Designing an antibody against a bacterial polymer-forming cytoskeletal protein

The target is a polymer-forming cytoskeletal protein from bacteria: MADKQEGLSIIDKGFEMEGTLNVKGKLIICGTVRGTLIGDQVVTAPGSRVFAQANVREMIIRGYFEGDITACESLQILNTGHFLGKIICKNLTVEAGGRLNGGVTPLNSKDAHSPADTIIAAKGMNSGLQQTEDNTEETDPSKPG

The starting antibody Fv, with heavy (HC) and light (LC) chains each numbered sequentially, is: VH: QVQLQESGPGLVKPSETLSLTCTVSGFSVSYNWLHWVRQAPGKGLEWLGVIVTERDAYYNTPFTSRLTISVDTSKNQFSLKLSSVTAADTAVYYCARTTSSYFDHWGQGTLVTVSS VL: EIVLTQSPDFQSVTPKEKVTITCRASQSVSSQLHWYQQKPDQSPKLLIKHASQSVSGIPSRFSGSGSGTDFTLTINSLEAEDAATYYCQQGLSLLDTFGQGTKLEIK

A model of the two together, with the target as the first chain:
């Protein structure tokens, strides 16, 4: 099936919304959103505030995001972005100036096992996190203290 | 209005499988982070595991060989199965939801006693 | 595993007094530390999220502070209905953990 041309949706500055947003195509958030966000390509603007459980294919964060994100392909936190919560994604990029406060887990198989990999908040430097097929990383949570 | 409610047998025999169901309303099991937490009588809270967006489950280390968490989207429910139970598994079992890493809603809890 | 150690385990307090409960994490959890109240025979109830953020419907006498490894829950002007057990919880790891609990009794 050829890609259907999806629309563009904009939640403009000054709007506050609460509920479940299930949006096809591109969504730009400039205002405030609370609840559940199901989307394809989502971009937040500087000054935006999002408080959500998000399940998205691609997301670019330039505003404040508090919640949890399951990104299927990519998540980018740009220089004005600030994230607070948990992330499960295949690819994560944090631009210099971006702030990530939370745990990050690579998206792998359905039968994921402990230990989960945990990355302490990056302070605007790229974390070096890349798409990986296993849940083991240099920071082993089972390491003896 | 967000609600979670546990259901299942209150008595389970040793060596058998403890099976509980959490029925949720006000949100979908498909797009949420859903947990089981238990509390032995007189003891603190013990996290058991989470299922994320109906697909990926993660378990507390002592339970990885005995615990399964699963989802039934058609009934908007998620379930716990804990195999090979002993008296040490006697507890109140809670289902719960997290957002942004904190537990924002809990079920009322159901006591499960493991006894011959 | 991230271990959370609360202090004190137990405290008996007179109404109207200020109460302080601490939670120490075995490694930094940044601001991913949350506080819950559990009354007898009830499920836990969220009081404070992300170390210091208020929660809708929770009395303003509850406040939290800290980051990294050292966190504090403060109850200003304790009320009789605050008799309960209080737990901290970290959410940095997918393997969530709870502190052992702090039981408050009211004189």
């Amino acid at each position: 099936m050829a890609d259907k041309q999806e629309g563009l949706s904009i939640i403009d500055k000054g709007f506050e919304m609460e509920g479940t947003l299930n949006v096809k195509g591109k969504l730009i958030i400039c205002g405030t959103v609370r609840g559940t966000l199901i989307g394809d390509q989502v971009v937040t603007a500087p000054g935006s505030r999002v408080f959500a459980q998000a399940n998205v294919r691609e997301m670019i964060i330039r505003g404040y995001f508090e919640g949890d994100i399951t990104a299927c392909e990519s998540l980018q936190i740009l220089n004005t972005g600030h994230f607070l919560g948990k992330i499960i994604c295949k690819n994560l990029t944090v631009e210099a100036g971006g702030r990530l406060n939370g745990g990050v887990t690579p998206l792998n198989s359905k039968d994921a096992h402990s230990p989960a990999d945990t990355i302490i908040a990056a302070k605007g430097m790229n974390s070096g996190l890349q798409q990986t097929e296993d849940n083991t990383e240099e920071t082993d949570p089972s390491k003896p203290g | 209005q967000v609600q979670l409610q546990e259901s299942g047998p209150g008595l389970v025999k040793p060596s058998e499988t403890l099976s509980l169901t959490c029925t949720v309303s006000g949100f979908s099991v498909s797009y949420n982070w859903l947990h089981w937490v238990r509390q032995a009588p007189g003891k603190g809270l013990e996290w058991l595991g989470v299922i994320v967006t109906e697909r990926d489950a993660y378990y507390n280390t002592p339970f990885t060989s005995r615990l399964t968490i699963s989802v039934d989207t058609s009934k908007n429910q998620f379930s716990l199965k804990l195999s090979s139970v002993t008296a040490a598994d006697t507890a109140v079992y809670y289902c719960a939801r997290t957002t942004s890493s904190y537990f924002d809603h809990w079920g009322q809890g159901t006591l499960v006693t493991v006894s011959s | 595993e991230i271990v959370l150690t609360q202090s004190p385990d137990f405290q008996s307090v007179t109404p109207k007094e200020k109460v302080t409960i601490t939670c120490r994490a075995s490694q930094s959890v940044s601001s991913q530390l949350h506080w819950y109240q559990q009354k007898p025979d009830q499920s836990p109830k969220l009081l404070i999220k992300h170390a210091s953020q208020s929660v809708s419907g929770i009395p303003s006498r509850f406040s939290g502070s800290g980051s990294g490894t050292d966190f504090t829950l403060t109850i200003n002007s304790l009320e009789a209905e605050d008799a309960a057990t209080y737990y901290c919880q970290q959410g940095l790891s997918l393997l969530d953990t709870f502190g052992q609990g702090t039981k408050l009794e009211i004189k």

Every structure here, and every gain, loss or tie, is estimated by computation rather than measured.

What happens with the swaps LC Q32F and LC L95P? The pair comes out behind in the prediction. LC Q32 hydrogen-bonds to the target's N101 backbone and rests against G102, whereas phenylalanine lies against target L84 and G85. The binder shifts, and HC T98 and S100 lose contacts. Neither residue at LC 95 steadily touches the target, though proline could reshape the loop.

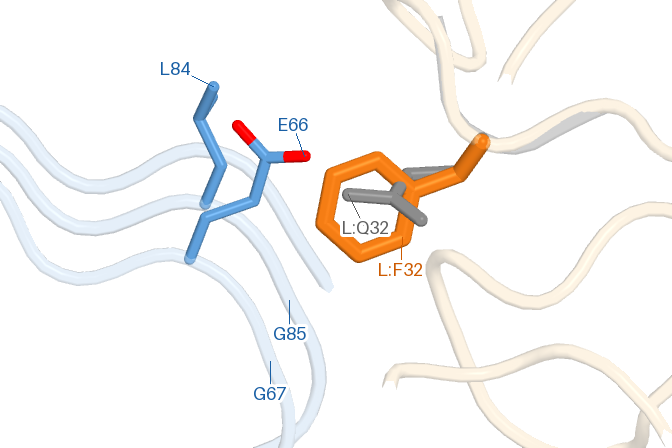
LC Q32F near target E66, G67, L84 and G85, with the old binder overlaid on the new pose, the old side chain gray, the new orange and target residues blue. Dashes in these pictures mark polar contacts in a single prediction; the text goes by what most predictions agree on, which may be fewer bonds.

How does the starting design take HC W33L with LC L95D? The predicted effect is strongly negative. The tryptophan spans target D68, K86 and I88, a surface leucine probably cannot cover. The variant cannot be placed reliably, however, and the new charge at LC 95 may share the blame.

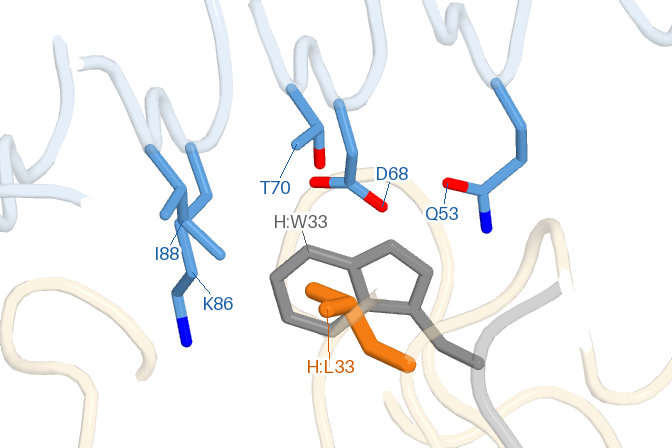
HC W33L beside target D68, K86 and I88.

And if LC G91R accompanies LC L95P? This trial falls far behind in the prediction, with no dependable binding position. LC G91 only grazes target K86. Arginine would bring bulk and positive charge close to that lysine, a plausible problem, although the proline's part is unresolved.

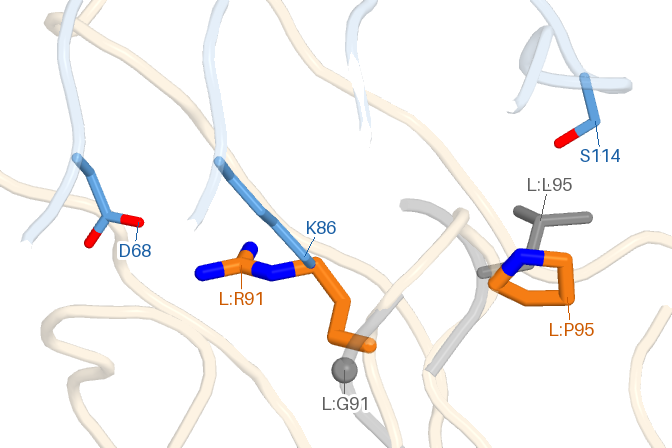
LC G91R and L95P overlaid on the earlier design's pose, with target D68, K86 and S114.

What about LC Q32F with LC S93Q? The combination is predicted to be very harmful. Phenylalanine touches target L84, G85, N101 and G102, but the hydrogen bond to N101 disappears. So do the backbone bond from LC 93 to target K86 and the salt bridge from LC K49 to target E66. Wider packing apparently cannot offset the disruption.

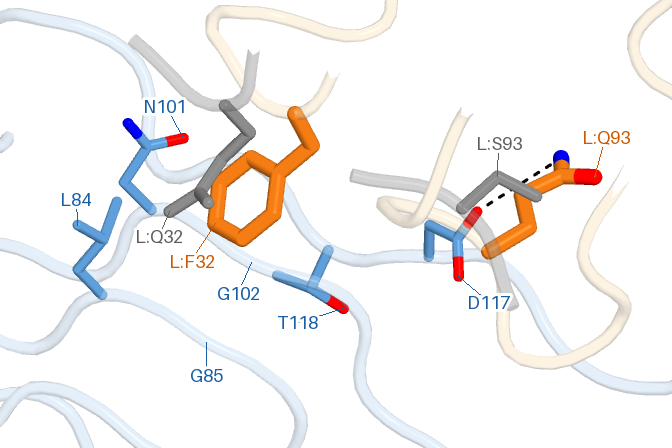
LC Q32F and S93Q among target L84, G85, N101, G102 and D117.

Where do HC S100A and LC L94M lead? They come out ahead in the prediction and enter the baseline, the best design so far. Alanine gives up serine's hydrogen bond to the target's L84 backbone, yet still nestles against target E66 and G67 and keeps its backbone bond to D68. Small size may matter more here than a hydroxyl. Methionine, like leucine, contacts target T105. The pose shifts, bringing HC W33 and T53 against target T70, and neither swap can be credited alone.

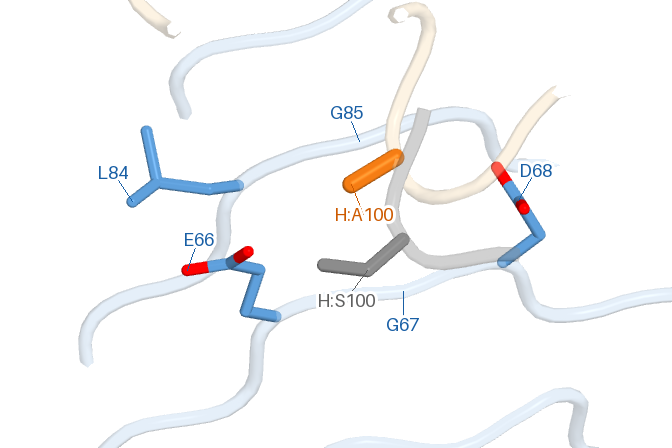
HC S100A beside target E66, G67, D68 and L84.

What do LC S31I and LC D96E do to that baseline? Their predicted effect is positive, and both carry forward. Isoleucine trades serine's hydrogen bond to target N101 for packing against N101 and L84, whose hydrophobic side chain plausibly suits it. The longer glutamate preserves the salt bridge to target K86. The recent contacts with target T70 fade as the binder moves again.

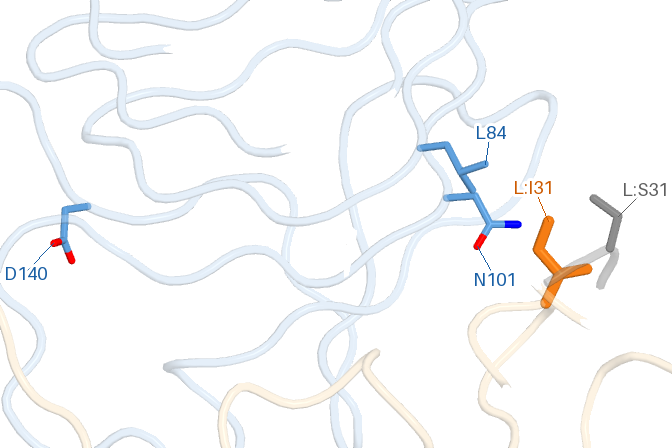
LC S31I with target L84 and N101.

Suppose the swaps are HC T99N and HC A100K? The design lands far behind the baseline in the prediction. HC 99 merely brushes target Q53 and D68 either way. Lysine reaches target F51 but loses alanine's backbone bond to D68, while LC K49 loses its salt bridge. A long side chain at HC 100 may force the interface to rearrange.

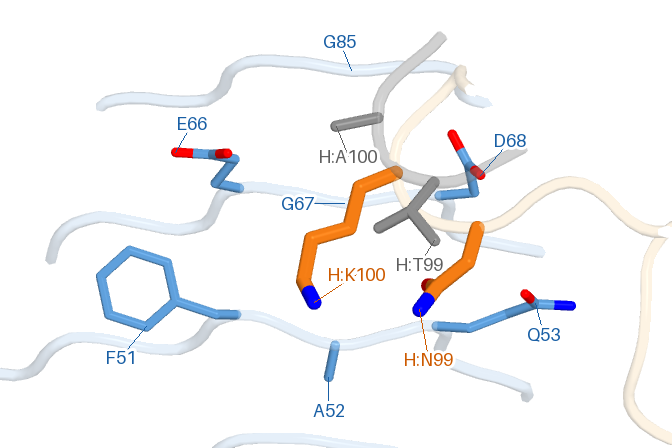
HC A100K and T99N near target F51, Q53, G67 and D68.

How do LC G91E and LC S93Q fare? They are predicted to be severely harmful, and no trustworthy pose emerges. In the baseline, LC G91 skims target K86 and the LC S93 backbone bonds to it. Since both charges at LC 91 accompany large losses, limited room is a reasonable guess, though S93Q also appeared in an earlier setback.

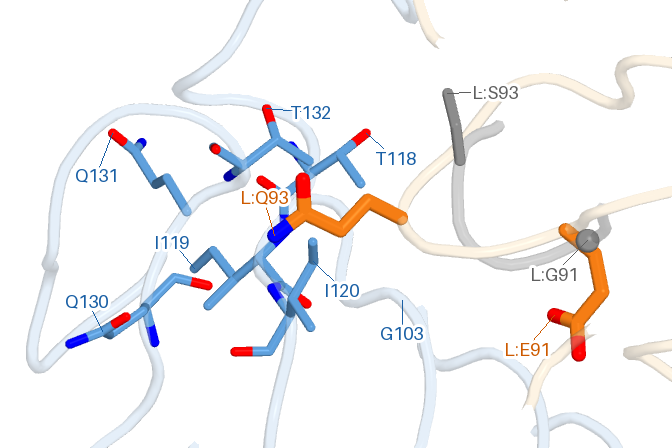
LC S93Q and G91E overlaid on the earlier design's pose, with target G103, T118, I119 and Q131.

What follows from HC V52W with HC S101R? The predicted effect is sharply negative. Valine sits against target I88, and serine lightly touches target D68, G85 and K86. Both replacements are much larger, so crowding is possible, but there is no reliable pose to confirm it.

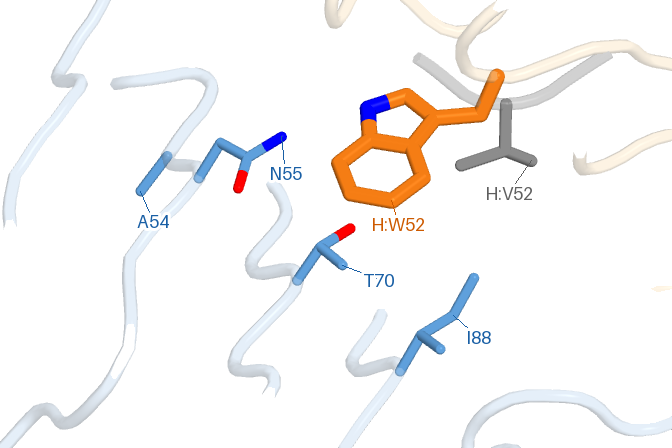
HC V52W overlaid on the earlier design's pose, near target N55, T70 and I88.

What of HC N32Q and HC T53N? Together they are predicted to be helpful and join the baseline. Threonine scarcely reaches target N55 and T70, while asparagine, whose amide can both donate and accept, hydrogen-bonds to each. HC 32 stays peripheral, brushing target Q53 and now T36. The new bonds are the likeliest explanation, although the swaps are not tested separately.

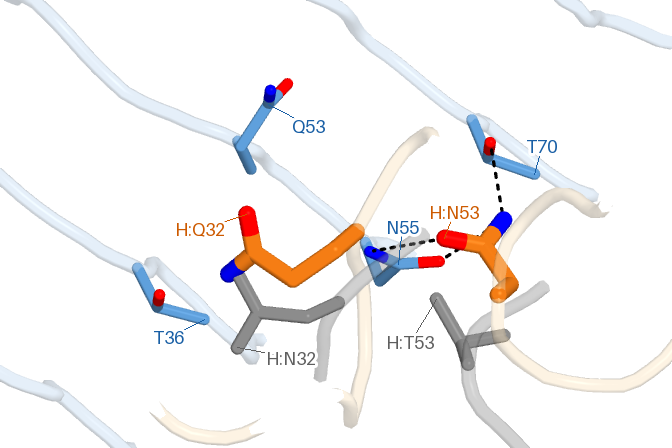
HC T53N and N32Q with target T36, Q53, N55 and T70.

How does this baseline respond to HC Y58L and LC Q32T? The pair is predicted to be harmless but no improvement, so it is not kept. Leucine takes over tyrosine's contact with target A112. Threonine loses glutamine's bond to the target's N101 backbone, while HC Y102 gains one to target E66. The glutamine's bond thus looks dispensable, suggesting that the earlier Q32F trials suffered from bulk or from their accompanying swaps.

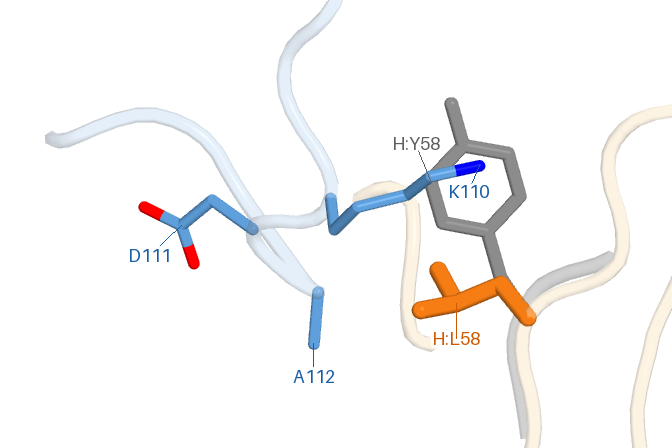
HC Y58L near target K110, D111 and A112, with the old binder overlaid on the new pose.

Which way do LC S28M and LC H50Y move things? The prediction puts them behind. Tyrosine keeps histidine's packing against target E66 and L84 and adds a hydrogen bond to E66, but LC K49 loses its salt bridge to that same glutamate, perhaps a poor exchange. At LC 28, a faint contact with target E133 lapses.

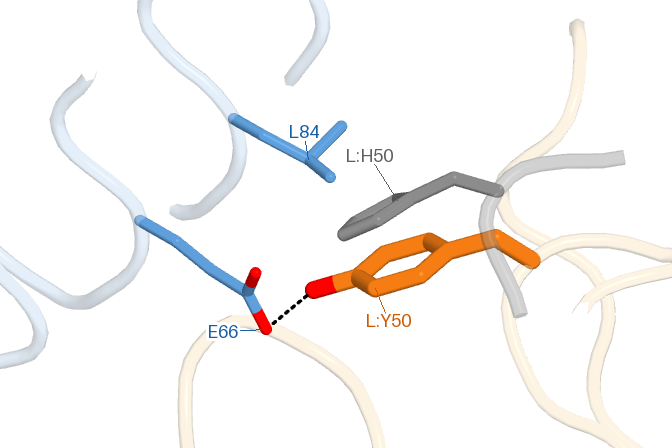
LC H50Y beside target E66 and L84.

And HC A100L with LC H50Q? The predicted effect is heavily negative. Leucine, like lysine before it, reaches target F51 and forfeits the backbone bond to D68, which points to size more than charge. Glutamine hydrogen-bonds to target E66 but lacks histidine's packing, and LC S30 and I31 lose their hold on target N101.

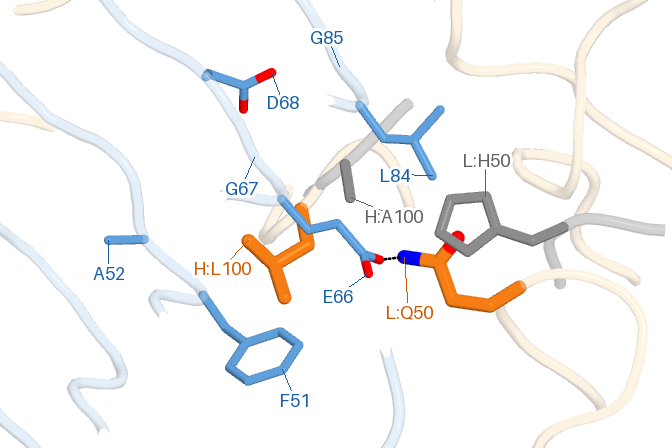
HC A100L and LC H50Q among target F51, E66, G67, D68 and L84.

What comes of HC Y59F and LC S30L? They come out about level in the prediction, and the baseline stands. Leucine replaces serine's hydrogen bond to target N101 with packing against N101, A122 and Q131, seemingly an even trade. HC 59 goes from no steady contact to a glancing one with target H113.

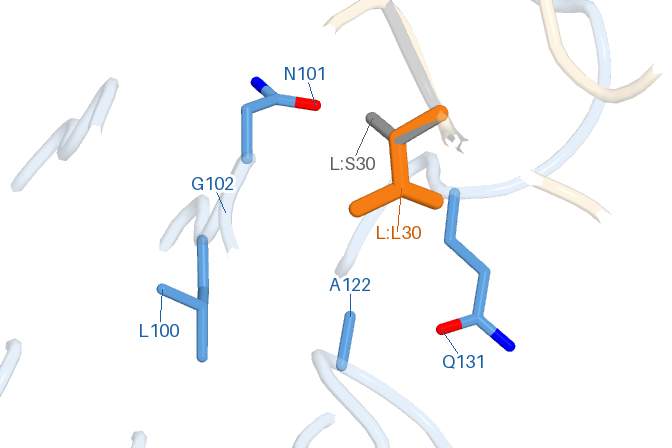
LC S30L near target N101, A122 and Q131, with the old binder overlaid on the new pose.

The best design overall carries HC N32Q, T53N and S100A with LC S31I, L94M and D96E. It comes out far ahead of the start in the prediction, with a confidently modelled interface.

Its sequence is: VH: QVQLQESGPGLVKPSETLSLTCTVSGFSVSYQWLHWVRQAPGKGLEWLGVIVNERDAYYNTPFTSRLTISVDTSKNQFSLKLSSVTAADTAVYYCARTTASYFDHWGQGTLVTVSS VL: EIVLTQSPDFQSVTPKEKVTITCRASQSVSIQLHWYQQKPDQSPKLLIKHASQSVSGIPSRFSGSGSGTDFTLTINSLEAEDAATYYCQQGLSMLETFGQGTKLEIK

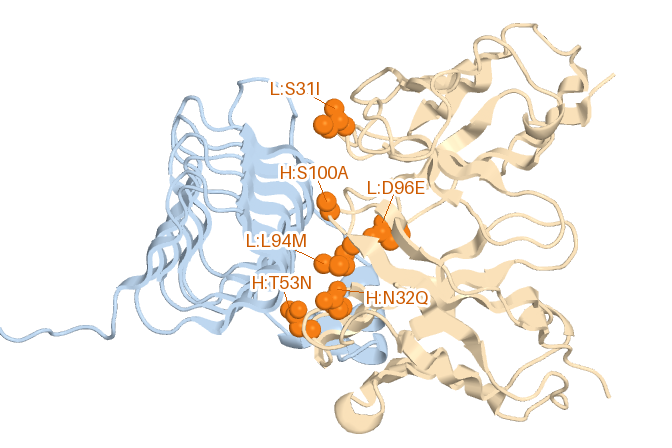
The whole final complex, with the target pale blue, the binder pale orange and side chains that differ from the start as orange spheres.

What, then, does this target want? Because the swaps come in pairs, lessons about single positions are inferences. On the heavy chain, the predictions favor aromatic cover for the target's strands, with HC Y31 over target T36 and I38 and HC W33 over target D68, K86 and I88. They also favor an amide at HC 53 for target N55 and T70, and a small residue at HC 100 whose backbone can bond to target D68.

On the light chain, they favor complementary charges, LC K49 for target E66 and LC E96 for target K86, with backbone bonds from LC G91 and S93 to that lysine too. LC H50 and hydrophobic I31 cover target L84, while LC M94 lies against target I88 and T105. LC 30 and HC 58 appear to tolerate leucine, and LC 32 threonine. The predictions argue against shrinking HC W33, adding bulk at HC 100, LC 32 or LC 91, enlarging HC 52 and 101 together, or gaining new contacts at the cost of the salt bridge to target E66.